User: What chemical problem does this site on a bacterial VapC family toxin, from a type II toxin-antitoxin system, pose for a nanobody?

Expert: The site is mostly helical and mixes leucines, valines and isoleucine with charged and polar side chains. A binder has to cover the greasy parts without stranding polar groups away from water. All structures and outcomes here come from computation, not from experiment.

User: These are the sequences, each numbered sequentially rather than by an antibody scheme.

Target: MIIDTSAIVAIVKGEPDAEALLVTMRDAESLRMPTPNALELSIVLGPGRLDRLMDLLQQLGIRLIDFTHQHLLVAQHAHATYGRGSGSKAKLDFGDCMVYALAKVLDEPLLFKGDDFAHTDITPAR

Starting nanobody: QVQLQESGGGLVQPGGSLRLSCAASGTGSGLIFMGWYRQAPGKERELVASIVSGVFINYAESVEGRFTISRDNVKNTLYLQMNSLKPEDTAMYYCRDMWTGSWGQGTQVTVSS

A model of the two together, with the target as the first chain:
Amino acid sequence: MIIDTSAIVAIVKGEPDAEALLVTMRDAESLRMPTPNALELSIVLGPGRLDRLMDLLQQLGIRLIDFTHQHLLVAQHAHATYGRGSGSKAKLDFGDCMVYALAKVLDEPLLFKGDDFAHTDITPAR
Amino acid sequence: QVQLQESGGGLVQPGGSLRLSCAASGTGSGLIFMGWYRQAPGKERELVASIVSGVFINYAESVEGRFTISRDNVKNTLYLQMNSLKPEDTAMYYCRDMWTGSWGQGTQVTVSS
């Protein structure tokens, strides 16, 4: 299962669906996130909490996966197909394309919050 | 499975204080993904406060500045310090392990003149 930054933000912010996200993560055999999306999380949550964020990712059992050239090629195609200005309803942003790429390369479902990926060919984890 | 047992509820006058405790035992999140909830008569359960990884703390707007969530990992106990209590804080209060989905039995808080 690939984890989008939106799922972690929901848990940290105590949003109404935080518990459903936690249960989905608990029941998964594996949890992975691309290294750039971990950087995105640290930017969104602020630099004063970096060590606590890394502890949280470890406590959740999330493995960080290096973003490779293969992932780049998939992310570029995802942006052309689903990015802002593509005409797609998905309107994937910079971080979305990278987590999309890992999910496609590994052929795994994606855990996310909201509608960002609902208009893509990604298999949702919930 | 984790067992959760709340205590510290009671009857208190408006403006008073209470400290709720939730003792955890068995297999759970290790107090990593914890919350306090409340249910007033005729209402749905609502999140009051959450603590994630000991440092990511959130409060319902109605209790922010008055309530403080904390934990003691040595005692394996979650706390809710409730100050400046109002009649609208009257509810059954529940501890939850969000990782396991487990609930405590609840402790009643009644704020009345």

Each mutant is made from the running best and compared with it. What does Met98Arg, in the nanobody's CDR3, do?

Expert: The modelled interaction gets weaker. Met98 rests against the target's Glu19 and Leu22, whereas arginine only grazes that area, and binder Ser53 loses contact with target Leu56. Despite the nearby glutamate, a charged group seems a poor substitute for methionine's nonpolar packing. The starting design stays.

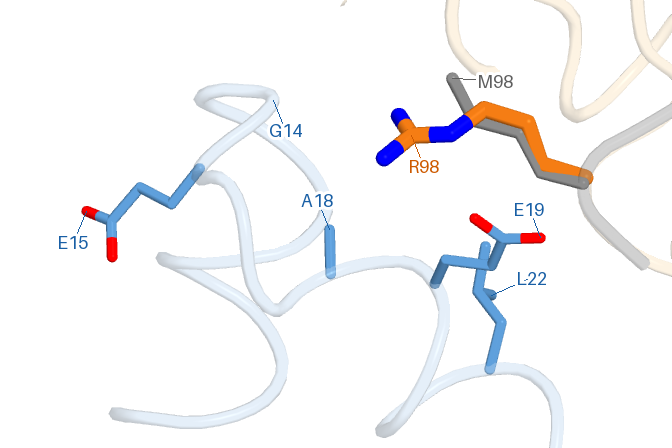
Met98Arg, with the old side chain gray, the new one orange, and target residues Gly14, Glu15, Ala18, Glu19 and Leu22 blue. Here and below, any dashes link polar atoms that lie close in one sampled model; the text follows the consensus of the predictions, so the two can differ.

User: What about Val55Tyr, in CDR2?

Expert: This makes the modelled interaction stronger, and the mutant becomes the running best. Both side chains lie against target Arg52, while binder Val52 loses its contact with target Leu56. An aromatic ring can stack on arginine, but the contacts alone do not explain the gain.

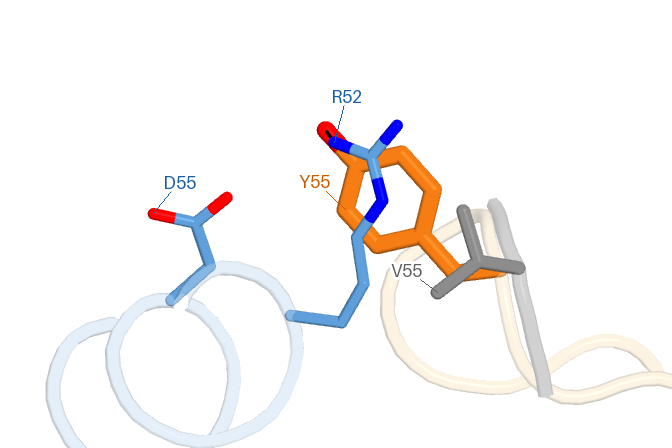
Val55Tyr beside target Arg52 and Asp55.

User: And Tyr55Glu at the same position?

Expert: The modelled interaction weakens, so Tyr55 stays. Glutamate keeps the packing against target Arg52 and adds a salt bridge to it, and binder Val52 regains target Leu56. The cost of pulling water off a charge may outweigh that pairing, as may repulsion from the target's nearby Asp55.

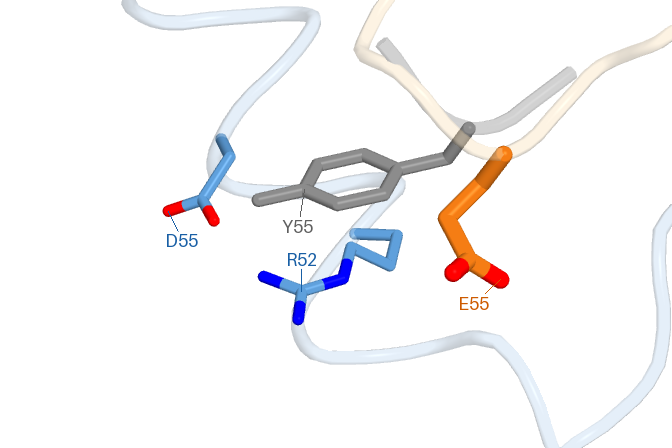
Tyr55Glu with target Arg52 and Asp55.

User: How does Val52Trp+Asn58Tyr fare?

Expert: The modelled interaction is much weaker, and the pair is dropped. In the running best, these CDR2 residues reach the target's Ile11 to Lys13: Val52 touches Ile11, while Asn58 hydrogen-bonds to the Val12 backbone and leans on Lys13. The mutant cannot be placed reliably. Two larger rings may crowd this stretch, but their effects cannot be separated.

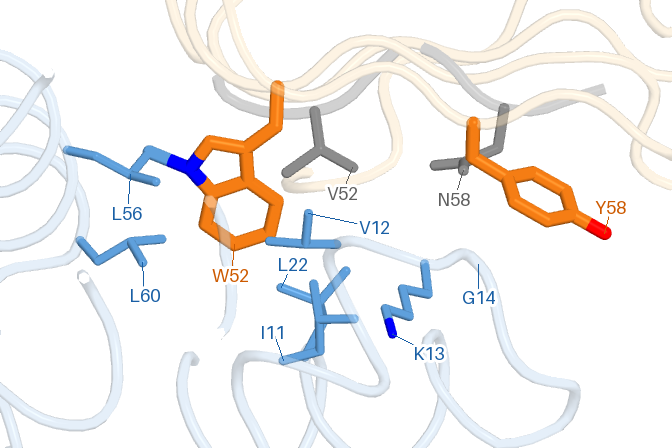
Val52Trp+Asn58Tyr amid target Ile11, Val12, Lys13, Gly14, Leu22, Leu56 and Leu60.

User: What happens with Trp99Tyr, in CDR3?

Expert: It gives a weaker modelled interaction. Tyrosine preserves the backbone hydrogen bond and packing with target Arg26, but loses tryptophan's contacts with target Leu22 and Leu60. The smaller ring apparently cannot span both the arginine and the leucines, so Trp99 is retained.

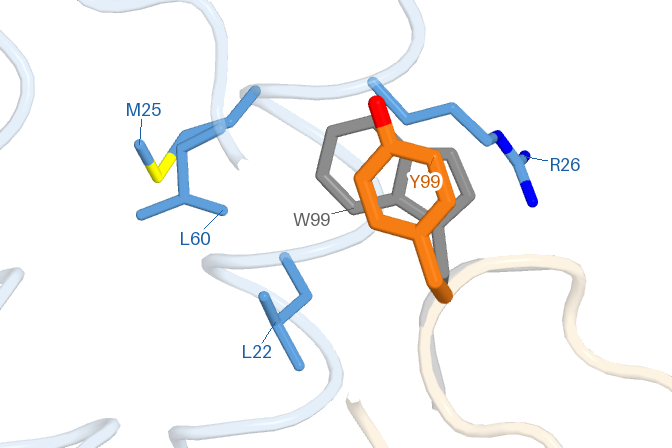
Trp99Tyr near target Leu22, Met25, Arg26 and Leu60.

User: And Phe33Tyr, in CDR1?

Expert: The modelled interaction becomes far weaker, and Phe33 stays. Phenylalanine sits against the target's Leu22, Leu56 and Leu60, of which tyrosine keeps only Leu22. Binder Arg96 and Met98 also stop packing against target Glu19. The added hydroxyl probably finds neither room nor a polar partner among the leucines.

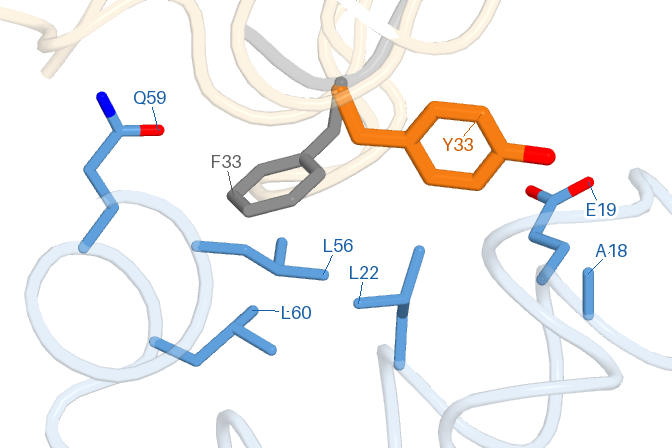
Phe33Tyr with target Ala18, Glu19, Leu22, Leu56, Gln59 and Leu60.

User: What does Tyr55Ala do?

Expert: The modelled interaction is essentially unchanged, and the running best keeps Tyr55. Alanine still touches target Arg52, and binder Val52 recovers target Leu56. The ring therefore looks dispensable, and size alone cannot explain why tyrosine outdoes valine.

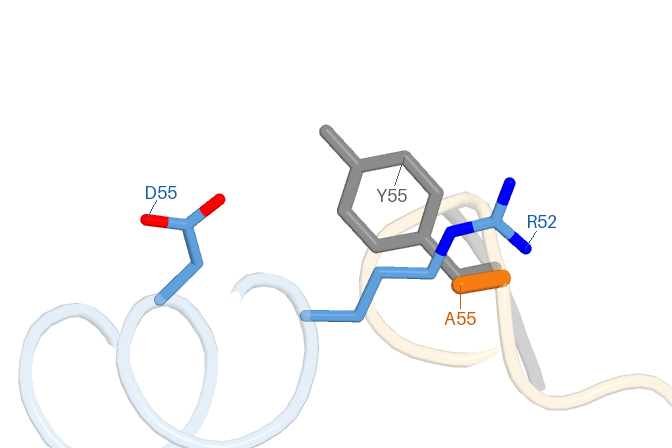
Tyr55Ala next to target Arg52 and Asp55.

User: How about Ser53Thr+Tyr55Arg?

Expert: Together they greatly weaken the modelled interaction and are not kept. Binder Ser53 normally touches target Leu56 and hydrogen-bonds to target Gln59, but this mutant has no dependable binding position. Threonine's extra methyl could crowd that spot, or the new arginine could repel target Arg52. This pair alone cannot say which.

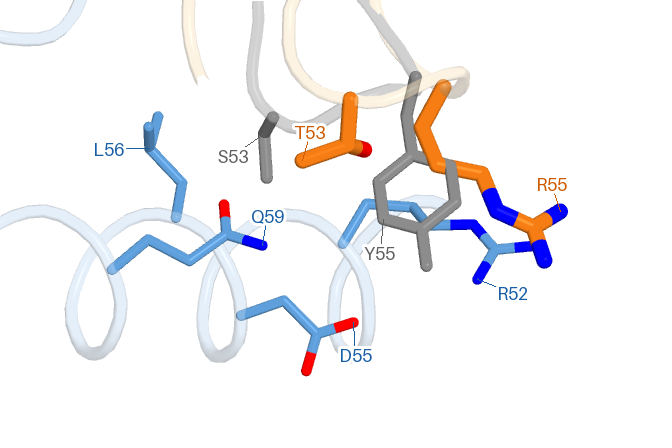
Ser53Thr+Tyr55Arg laid onto the earlier design's pose, with target Arg52, Asp55, Leu56 and Gln59.

User: And Tyr55Leu+Phe56Ile?

Expert: A much weaker modelled interaction results, so the running best stands. Binder Phe56 had lain against the target's Val12, Arg49, Arg52 and Leu56. Now the nanobody sits differently, with its Leu55 on target Glu19, Leu22 and Val23, and its Ile56 on target Leu22 and Leu60. Being hydrophobic is apparently not enough to hold the original arrangement, though either mutation could be responsible.

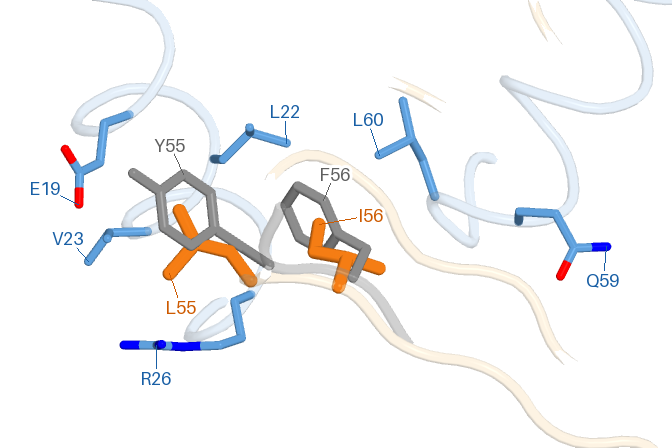
Tyr55Leu+Phe56Ile, with the old binder laid onto the new pose, near target Glu19, Leu22, Val23, Arg26, Gln59 and Leu60.

User: What is the effect of Ser50Ala, in CDR2?

Expert: The modelled interaction gets weaker, and Ser50 remains. Serine only brushes target Gly14, and alanine makes no consistent contact. So small a difference hardly explains the result, although the hydroxyl might help shape the loop.

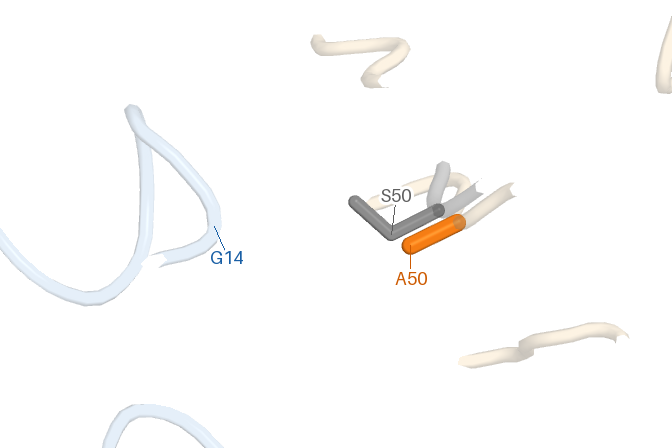
Ser50Ala beside target Gly14.

User: What about Ser53Thr on its own?

Expert: It leaves the modelled interaction far weaker and is discarded. Serine's contacts with target Leu56 and Gln59 give way to an uncertain placement of the whole nanobody. Threonine still has a hydroxyl, which suggests its methyl disturbs the fit or the loop's shape. This mutation could by itself account for the loss in Ser53Thr+Tyr55Arg.

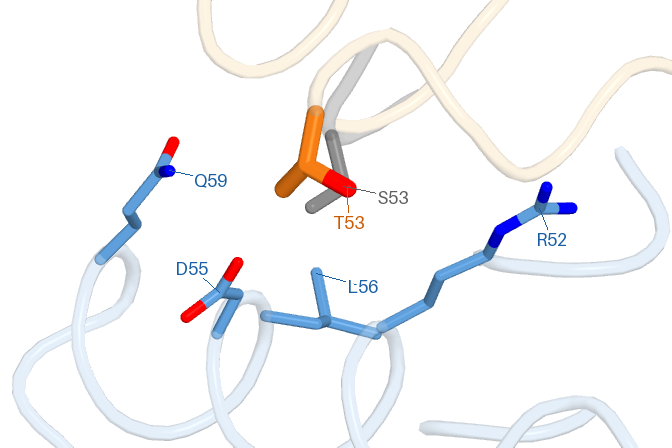
Ser53Thr with target Arg52, Asp55, Leu56 and Gln59.

User: And Phe56Asp?

Expert: The modelled interaction weakens sharply, so Phe56 stays. No trustworthy arrangement emerges for the mutant. Aspartate might in principle pair with target Arg49 or Arg52, but it is short and charged, and presumably cannot replace the ring's cover over target Val12 and Leu56.

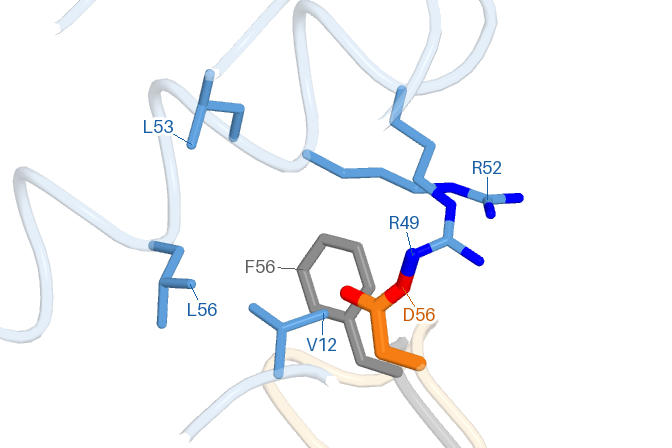
Phe56Asp among target Val12, Arg49, Arg52, Leu53 and Leu56.

User: How does Asn58His+Gly101Leu do?

Expert: The modelled interaction gets stronger, and both mutations join Tyr55 in the running best. At binder position 58, the hydrogen bond moves from the backbone of target Val12 to that of Lys13, and histidine lies against Lys13 and Gly14. In CDR3, Gly101 hardly reached target Arg26, whereas leucine settles against target Glu19 and Val23.

Elsewhere, binder Phe56 gains target Leu45, binder Trp99 loses target Leu60, and binder Arg96 stops packing on target Glu19 but keeps its salt bridge. Wider coverage of the site plausibly helps, though neither mutation can be credited alone.

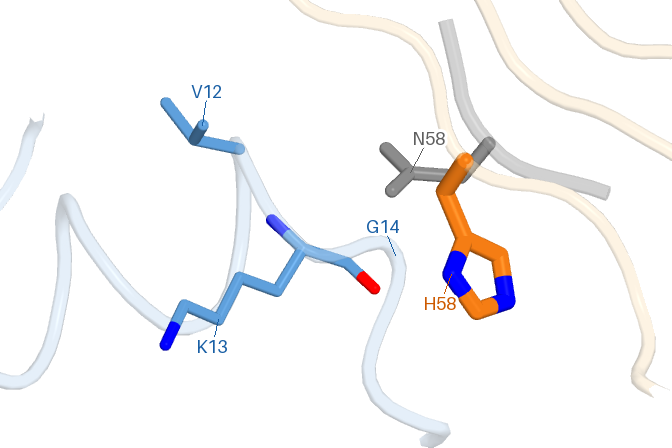
Asn58His with target Val12, Lys13 and Gly14.

User: What does Ser53Gly+Phe56Met do?

Expert: It yields a far weaker modelled interaction and is not carried forward. The mutant has no reliable placement. Glycine removes the hydroxyl that bonds to target Gln59, while flexible methionine replaces a flat ring touching target Val12, Leu45, Arg52 and Leu56. Either change could loosen CDR2.

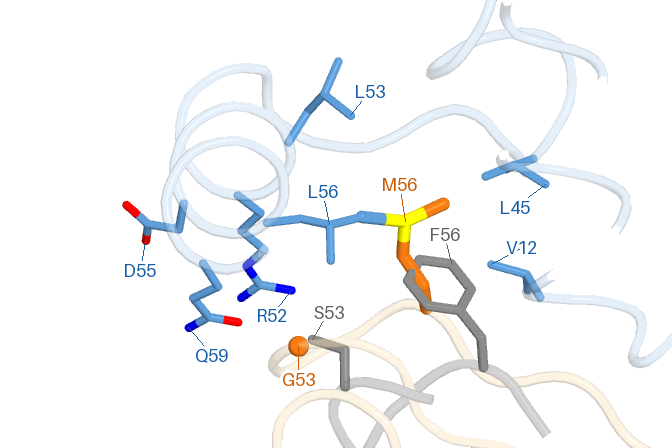
Ser53Gly+Phe56Met with target Val12, Leu45, Arg52, Leu53, Asp55, Leu56 and Gln59.

User: And Phe33His+Thr100Leu?

Expert: The modelled interaction is much weaker, and the running best holds. Histidine gives up Phe33's packing on the leucines and only skims target Gln59 and Leu60. In CDR3, Leu100 grazes target Arg26 just as threonine does. Binder Ser53 gains a hydrogen bond to the target's Leu56 backbone, and binder Tyr55 gains one to target Asp55, but binder Tyr37 and Met98 lose target Glu19. A polar ring among leucines is the likelier cause, consistent with Phe33Tyr, though it is not isolated here.

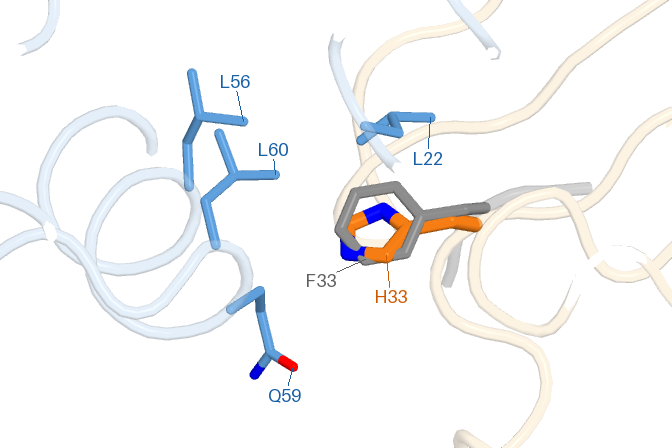
Phe33His near target Leu22, Leu56, Gln59 and Leu60.

User: What about Tyr55His+Phe56Leu?

Expert: These make the modelled interaction far weaker, so neither is kept. The rings that lay against target Arg52 are both replaced, and the nanobody cannot be positioned with confidence. Since position 55 tolerates alanine, losing Phe56's broad face is the more probable cause, but histidine may contribute.

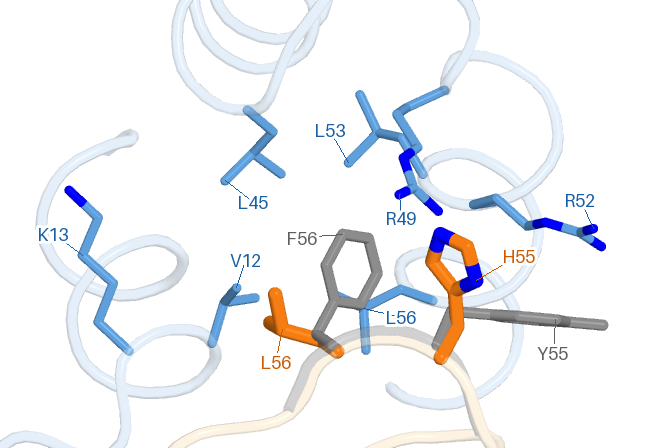
Tyr55His+Phe56Leu laid onto the earlier design's pose, with target Val12, Lys13, Leu45, Arg49, Arg52, Leu53 and Leu56.

User: Which design is best overall?

Expert: The one carrying Val55Tyr+Asn58His+Gly101Leu. Its modelled interaction is much stronger than that of the starting design, although confidence in the predicted interface is only moderate.

Final nanobody: QVQLQESGGGLVQPGGSLRLSCAASGTGSGLIFMGWYRQAPGKERELVASIVSGYFIHYAESVEGRFTISRDNVKNTLYLQMNSLKPEDTAMYYCRDMWTLSWGQGTQVTVSS

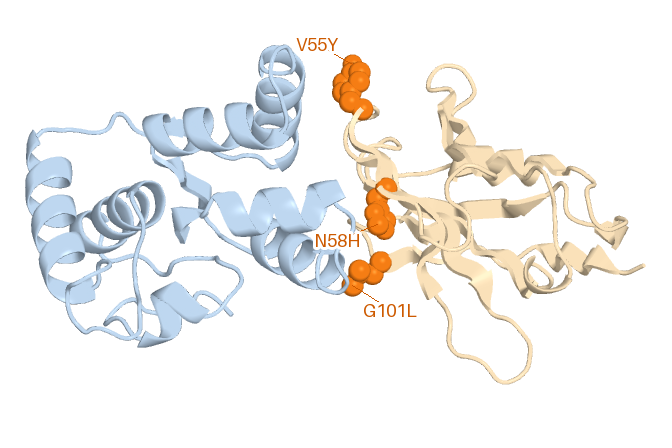
The final complex, with the target pale blue, the binder pale orange, and side chains that differ from the start as orange spheres.

User: So what does this target want from a binder?

Expert: The predictions favor two nonpolar rings: binder Phe33 on the target's Leu22, Leu56 and Leu60, and binder Phe56 on its Val12, Leu45, Arg52 and Leu56. They also favor a small hydroxyl side chain at binder position 53 facing target Gln59, serine at 50, methionine at 98, and the broad Trp99 against target Leu22 and Arg26. Binder Tyr37 and Arg96 supply polar partners for target Glu19 in the best design, though neither is varied.

At the edges, binder His58 and Leu101 are favored as a pair, and position 55 does about equally well with tyrosine or alanine. The predictions argue against polar groups at 33, branching at 53, replacing the ring at 56, and adding charges at 55, 56 or 98 merely because an opposite charge lies nearby.